The target is a bacterial L,D-transpeptidase, with this sequence: MDYETQEPQGTIVVDARHRFLYHVGGKGKATRYGTSVGKAGKTWSGEAVIGRMAKWPVWVPTPEHLAEIPNLAKHIHGMPGGPSNPMGARALYLYQGDVDTVYRIHGTHDIKLIGRTATAGCFGLLNIDVIHLYDQVEIGTRVVVLPP

The starting binder is a nanobody: EVQLVESGGGLVQAGDSLRLSCTASGRNISVVVSAWFRQAPGKEREFVSVIIWDVGKIDYADSVRGRFSISADSAKNTVYLQMNSLKPEDTAVYYCAVYVLDRRSGGQVPYSSVHWGQGTQVTVSS

Both chains are numbered sequentially, with no antibody numbering scheme. The site has two neighboring parts. One runs from the target's V60 to H77 and includes the helical residues P63, E64, L66, A67, P70, N71, A73 and K74. The other is mostly loop, built from W44 and V99 through Y103, with A40 alongside. The nanobody meets the first with all three CDRs and some framework aromatics, and the second with CDR3. Every structure and outcome here comes from a prediction model, and real binding may differ.

Each design modifies the baseline, the best sequence so far. Were the starting binder to take on K57W, D59E, A97N and Q108H, the predicted result would be a large loss of binding. In CDR2, K57 hydrogen bonds to the backbone of target A67, and D59 to target N71. A bulky indole and a longer acid may not preserve those bonds, while positions 97 and 108 only graze the target. The model cannot place this variant confidently, so the cause stays uncertain.

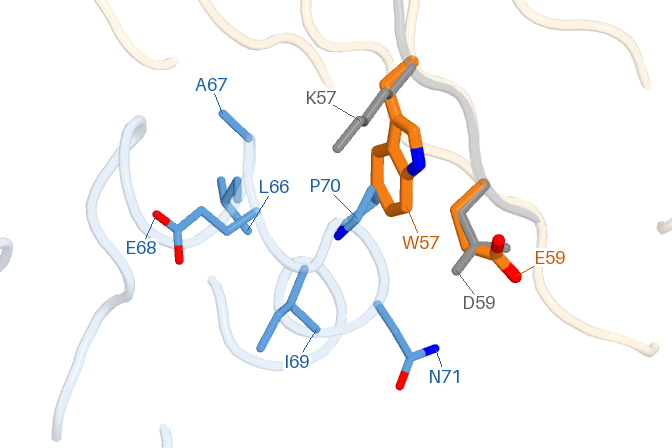
K57W and D59E near target A67, P70 and N71, with the variant laid onto the earlier pose; in close-ups, old side chains are gray, new ones orange and target residues blue. These views use one predicted model apiece and draw its polar contacts as dashes; some don't hold up in repeat predictions, and the text doesn't count them.

By the model's reckoning, the Y99V and Y111L variant is a weaker binder than the baseline. Both tyrosines belong to CDR3. Y99 hydrogen bonds to the backbone of target P61 and lies against T62, P63, L66 and I76, while Y111 rests on target V102. Smaller aliphatic side chains plausibly cover less of that surface, though no reliable pose emerges to show it.

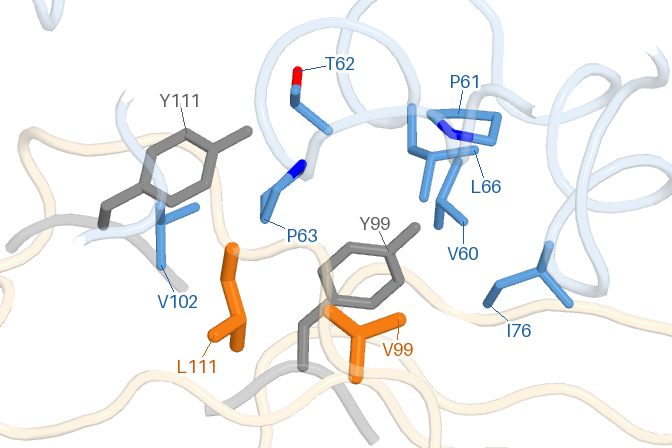
Y99V and Y111L with target P61, P63, L66, I76 and V102.

As a result of I52E, D59P, S112R and V114F, predicted affinity falls sharply. The binder's I52 sits on target L66, A67 and P70, a nonpolar patch that offers a carboxylate little. Proline at 59 cannot make aspartate's hydrogen bond, and larger residues arrive at 112 and 114, beside target P63 and V60. With the pose uncertain, any of these could be responsible.

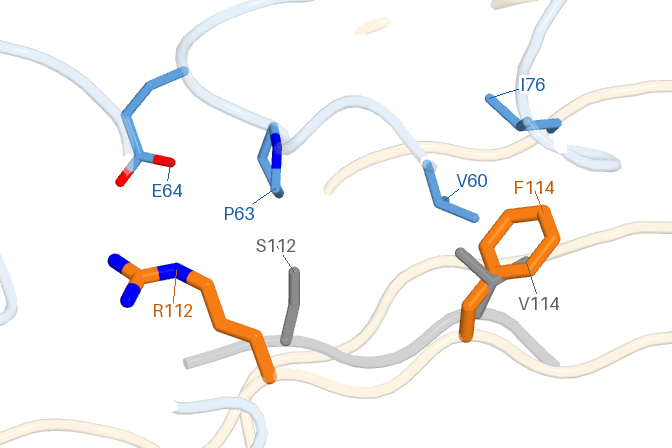
S112R and V114F near target V60, P63, E64 and I76, with the variant laid onto the earlier pose.

I52Q, Q108L and Y111N make modelled binding much weaker. Two of these put polar amides where the binder had hydrophobic contacts, at 52 against the target's helix and at 111 against its V102. That is a likely cost, but again there is no dependable structure to check.

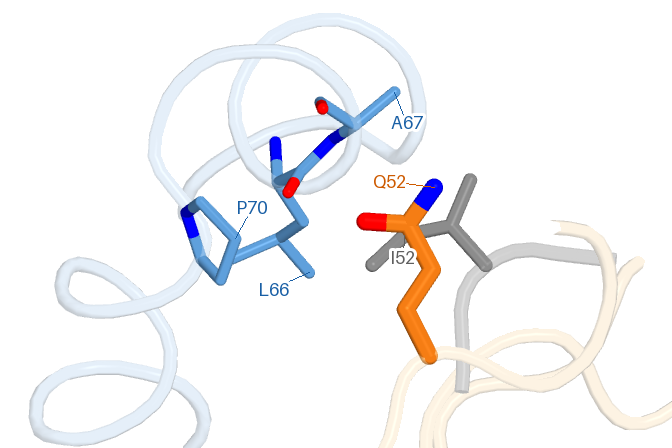
I52Q with target L66, A67 and P70.

The variant with I52L, Y99H and S112A has far lower predicted affinity than the baseline. Leucine keeps position 52 hydrophobic, histidine puts a smaller, more polar ring at 99, and alanine removes a hydroxyl beside target P63. The changes look modest, and the uncertain pose leaves the size of the drop unexplained.

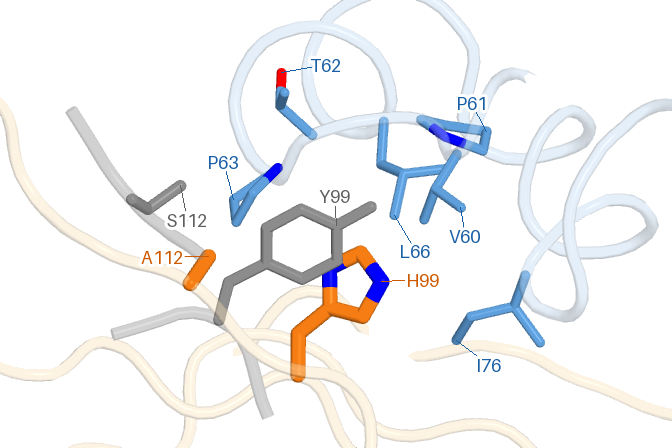
Y99H and S112A with target P61, T62, P63, L66 and I76.

With V32I, I52F and Y111H, the binder would be expected to lose much of its binding. V32 in CDR1 touches target P63, so both it and I52 grow where they already meet the helix. Crowding is possible, as is a poorer match between histidine and target V102. The model settles on no convincing arrangement.

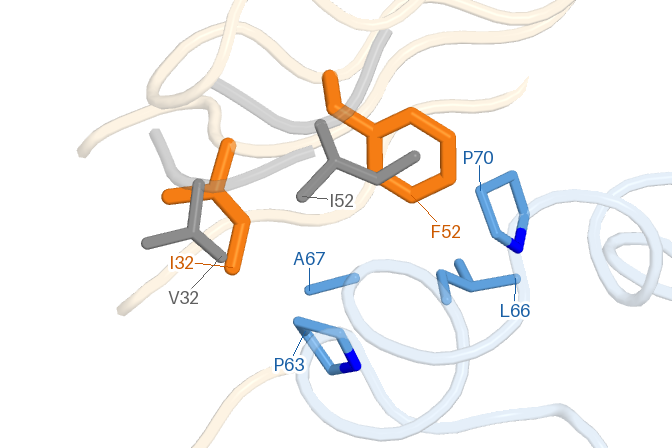
I52F and V32I with target P63, L66, A67 and P70.

The model rates the I58T, G107I and Q108P variant a stronger binder than the baseline. Glycine 107 had no steady contact, whereas isoleucine reaches target T101. Glutamine 108 only brushed target W44 and S45, whereas proline lies against W44 and Y103. Proline rings often pair well with aromatics, and this one may also stiffen CDR3. Nearby, the binder's R104 gains a hydrogen bond to the backbone of target D100, and its V109 picks up target V102. T58 makes no steady contact. All three substitutions enter the baseline.

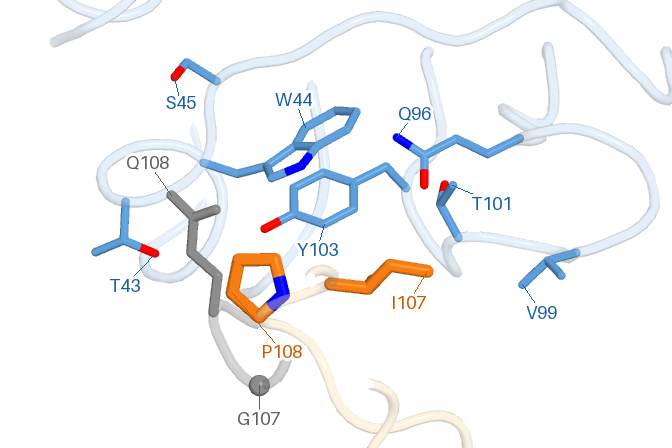
Q108P and G107I with target W44, V99, T101 and Y103.

With V109L and S112Y added, computed affinity increases. Leucine keeps valine's contacts with target V102 and Y103, and its extra reach brings in A40. Serine 112 touched only target P63, while tyrosine also lies against E64 and hydrogen bonds to it. Each larger side chain seems to fill available space, and both are carried forward.

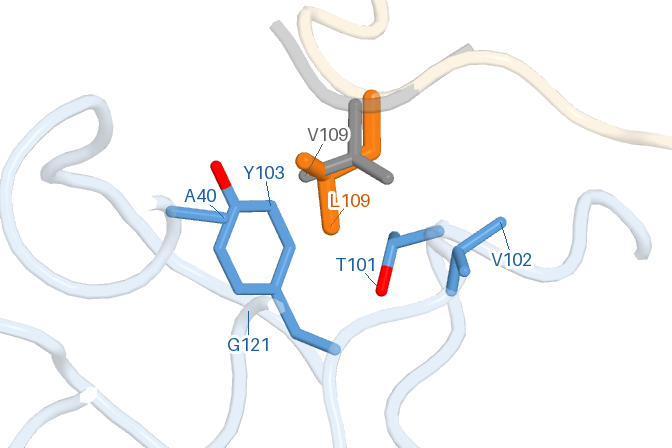
V109L with target A40, V102 and Y103.

I52L and K57L leave predicted binding about the same. L52 holds target L66 and A67 but loses P70. L57 still touches P70, without lysine's hydrogen bond to the A67 backbone. That bond appears dispensable here, and the tolerance for leucine suggests I52L alone did not cause the earlier drop. The baseline stands.

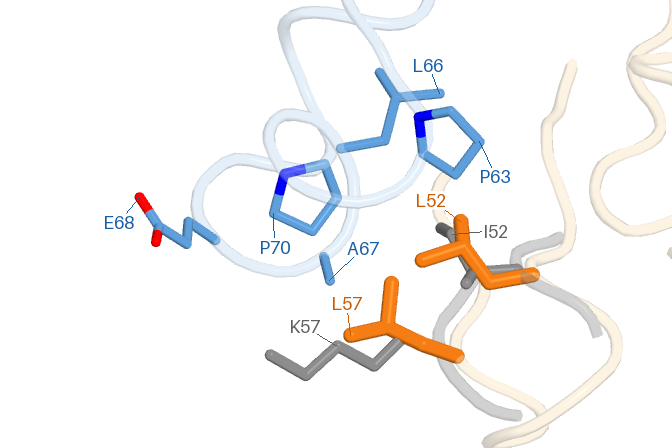
I52L and K57L with target L66, A67 and P70.

For the L109A and Y111G variant, expected affinity is lower than the baseline's. Alanine retains target Y103 but no longer reaches A40 or V102, and glycine leaves only a glancing contact with V102. Stripping both side chains probably costs CDR3 much of its hydrophobic hold on this loop.

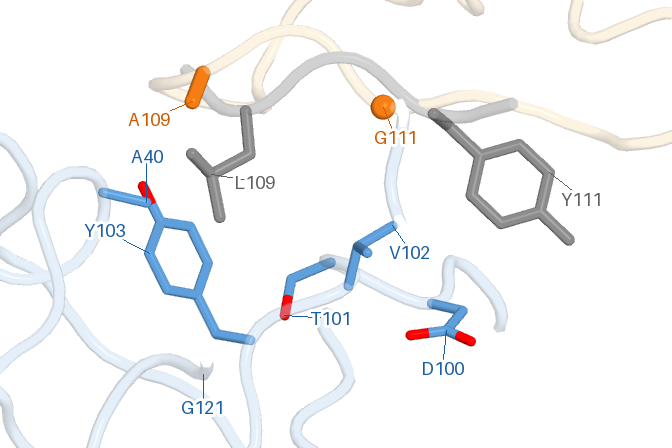
L109A and Y111G with target A40, V102 and Y103.

Were the binder to take on S30D, Y99M, L101K and D102I, the model would expect an improvement in binding. The contacts do not explain it. Methionine 99 touches only target P63, giving up tyrosine's broad footprint and its hydrogen bond, and binder positions 30, 101 and 102 have no steady contact before or after. The binder's Y112 gains target T62 but loses its bond to E64. Loop shape or charge may matter, but no one substitution can take the credit. All four join the baseline.

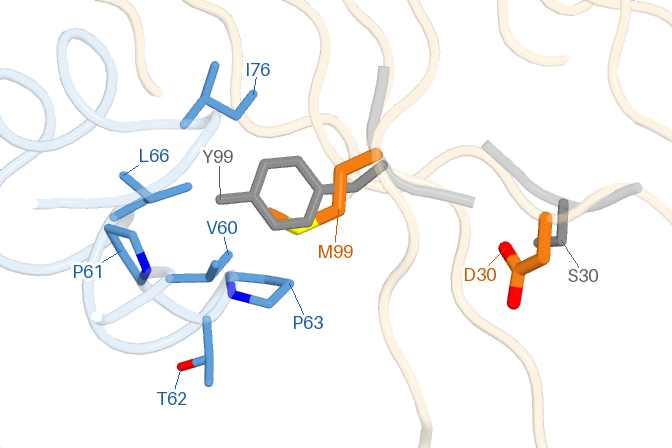
Y99M and S30D, with target P61, T62, P63, L66 and I76.

By the model's estimate, the V50P and I52L variant binds about as well as the baseline. In CDR2, proline touches target P70 and A73 just as valine did, and leucine keeps L66 and A67. This face of the helix seems to accept several modest nonpolar shapes. Neither substitution is kept.

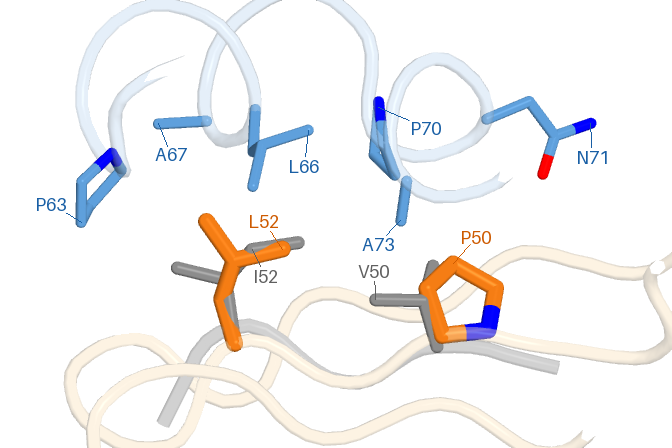
I52L and V50P with target L66, A67, P70 and A73.

As a result of A97V, M99F and Y112Q, modelled affinity drops steeply. V97 and F99 both gain contact with target I76, and the binder's K101 forms a salt bridge with target E64. But glutamine 112 barely reaches target T62 and P63, where tyrosine lay firmly, and the binder's Y111 loses target V102. The missing ring at 112 and a shifted CDR3 may outweigh the new contacts.

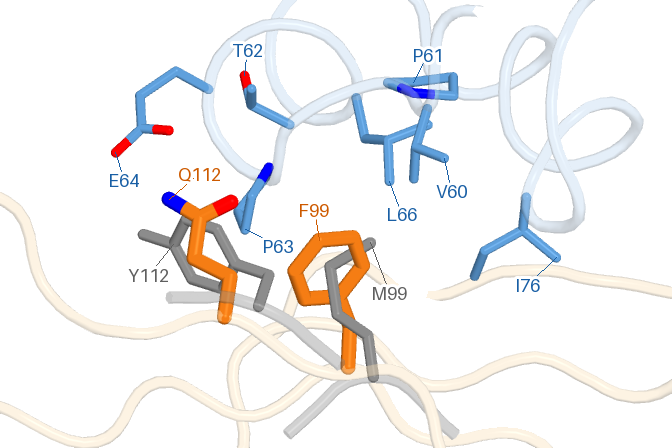
M99F and Y112Q with target T62, P63, E64 and I76.

I52V, D59H and P108D make little difference to computed binding. Valine still covers target L66 and A67, and histidine stays on P70 without the hydrogen bond to N71. Aspartate 108 trades proline's aromatic contacts for a hydrogen bond to target Y103, which may compensate. The baseline is unchanged.

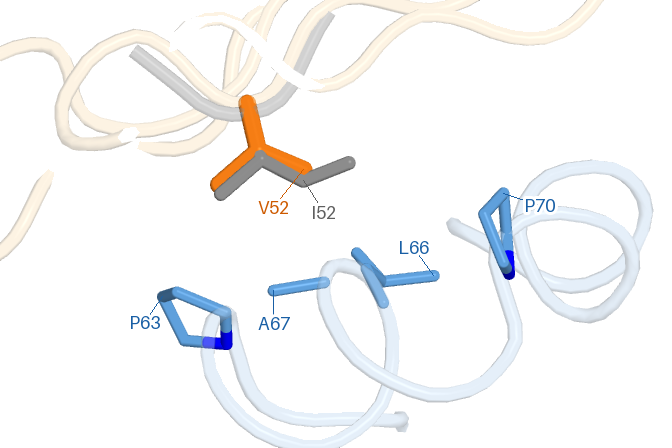
I52V with target L66, A67 and P70.

The I52V, D59W, I107V and L109E variant comes out lower in predicted affinity. V52 keeps its contacts and was tolerated before, and W59 lies on target P70 and N71 without a hydrogen bond. Shortening 107 loses target V99. Glutamate 109 has leucine's neighbors, target A40, V102 and Y103, but holding a charge among them is probably costly.

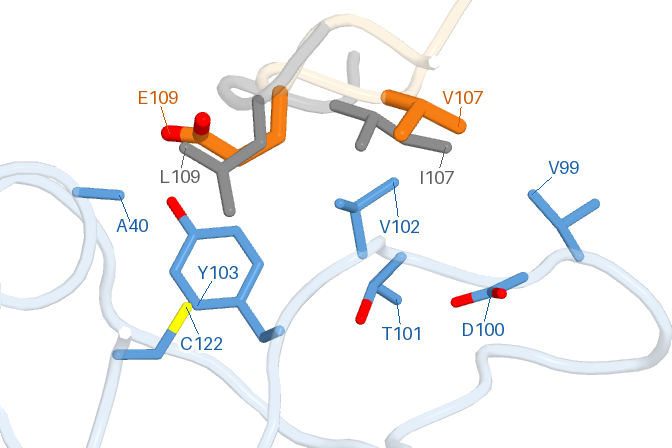
L109E and I107V with target A40, V99, T101, V102 and Y103.

Introducing A35M, P110I and Y111F would, in the model, bring a loss of binding. Methionine extends from CDR1 to target A73 and I76, isoleucine grazes target V102 as proline did, and phenylalanine stays on V102. The contacts say little about why, although the binder's Y112 loses target T62. Added bulk at 35 or the loss of proline's rigidity could be shifting CDR3.

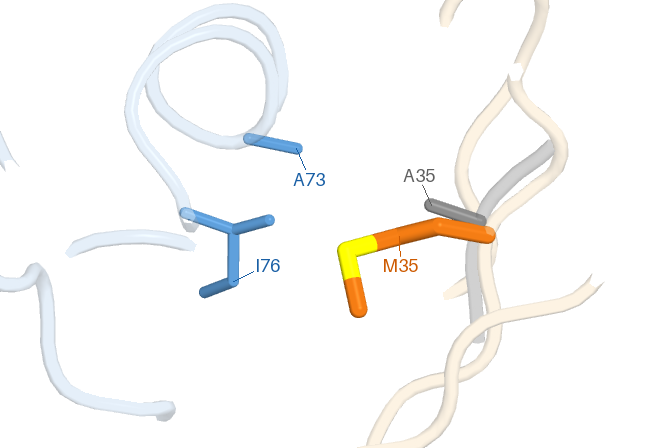
A35M with target A73 and I76.

The model judges the I29V, V32A, D54S and G56S variant to be on a par with the baseline. Alanine 32 still touches target P63, and the other three positions make no steady contact in either form. These edges of CDR1 and CDR2 appear forgiving, and the baseline stays.

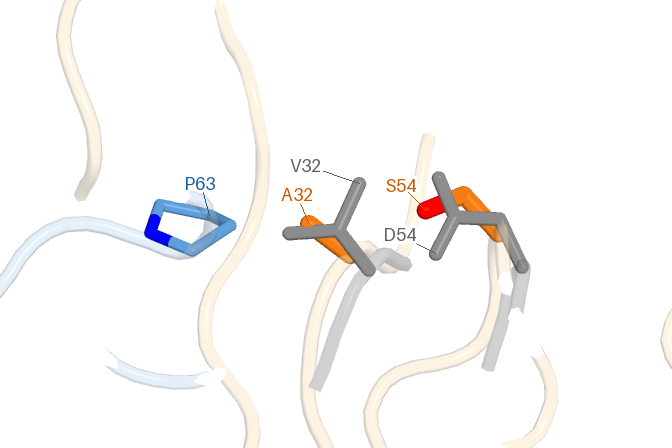
V32A and D54S, with target P63.

With L109I, P110G, Y112F and V114F, expected affinity decreases greatly. I109 adds target A120 and F114 adds target H77. However, F112 loses target T62, and G110 loses proline's light touch on target V102. Glycine may loosen CDR3, and the hydroxyl of Y112 may matter, but the contacts alone do not account for so large a fall.

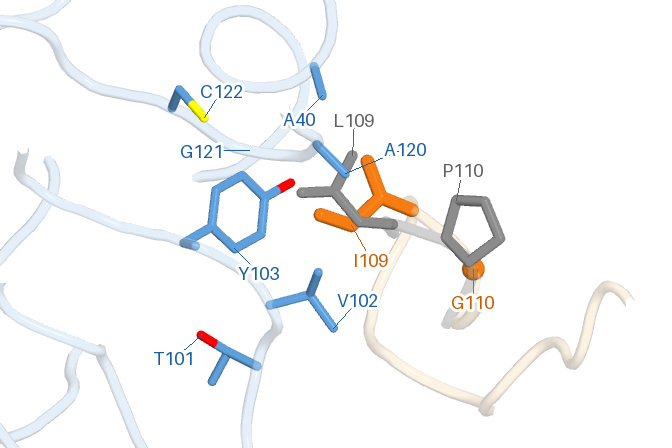
L109I and P110G with target A40, V102, Y103 and A120.

The best design overall carries S30D, I58T, Y99M, L101K, D102I, G107I, Q108P, V109L and S112Y. It has a confidently modelled interface and is predicted to bind far better than the start: EVQLVESGGGLVQAGDSLRLSCTASGRNIDVVVSAWFRQAPGKEREFVSVIIWDVGKTDYADSVRGRFSISADSAKNTVYLQMNSLKPEDTAVYYCAVMVKIRRSGIPLPYYSVHWGQGTQVTVSS

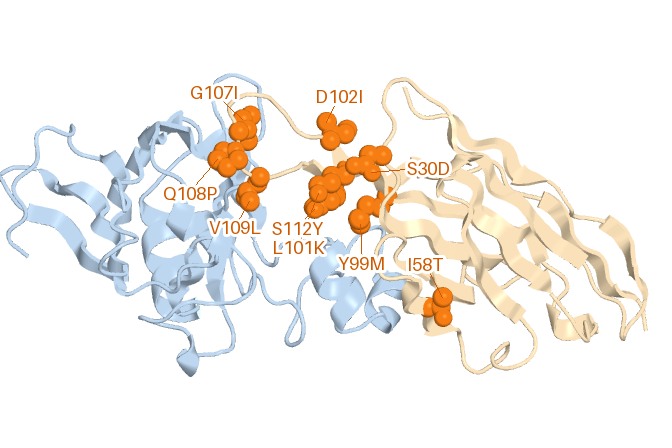
The final complex, with the target pale blue, the binder pale orange and the side chains that differ from the start as orange spheres.

For this target, the predictions favor a largely hydrophobic CDR3 spanning both parts of the site. On the loop side, that means I107 against target V99 and T101, P108 against W44 and Y103 (aspartate was tolerated in one combination), L109 among A40, V102 and Y103, and Y111 on V102. On the helical side, they favor Y112 over target T62 and P63, with M99 beside it and a medium aliphatic residue at 52 against target L66 and A67. The binder's F37, F47 and W116 cover target A73 through H77 and were never varied. The hydrogen bonds from binder positions 57 and 59 seem optional.

Because substitutions always came in groups, the cautions are inferences. The predictions argue against a charged or tiny residue at 109, a polar or aromatic one at 52, and replacing P110, Y111 or Y112. They also give no reason to add bulk for its own sake, since several designs gained contacts and still lost predicted affinity.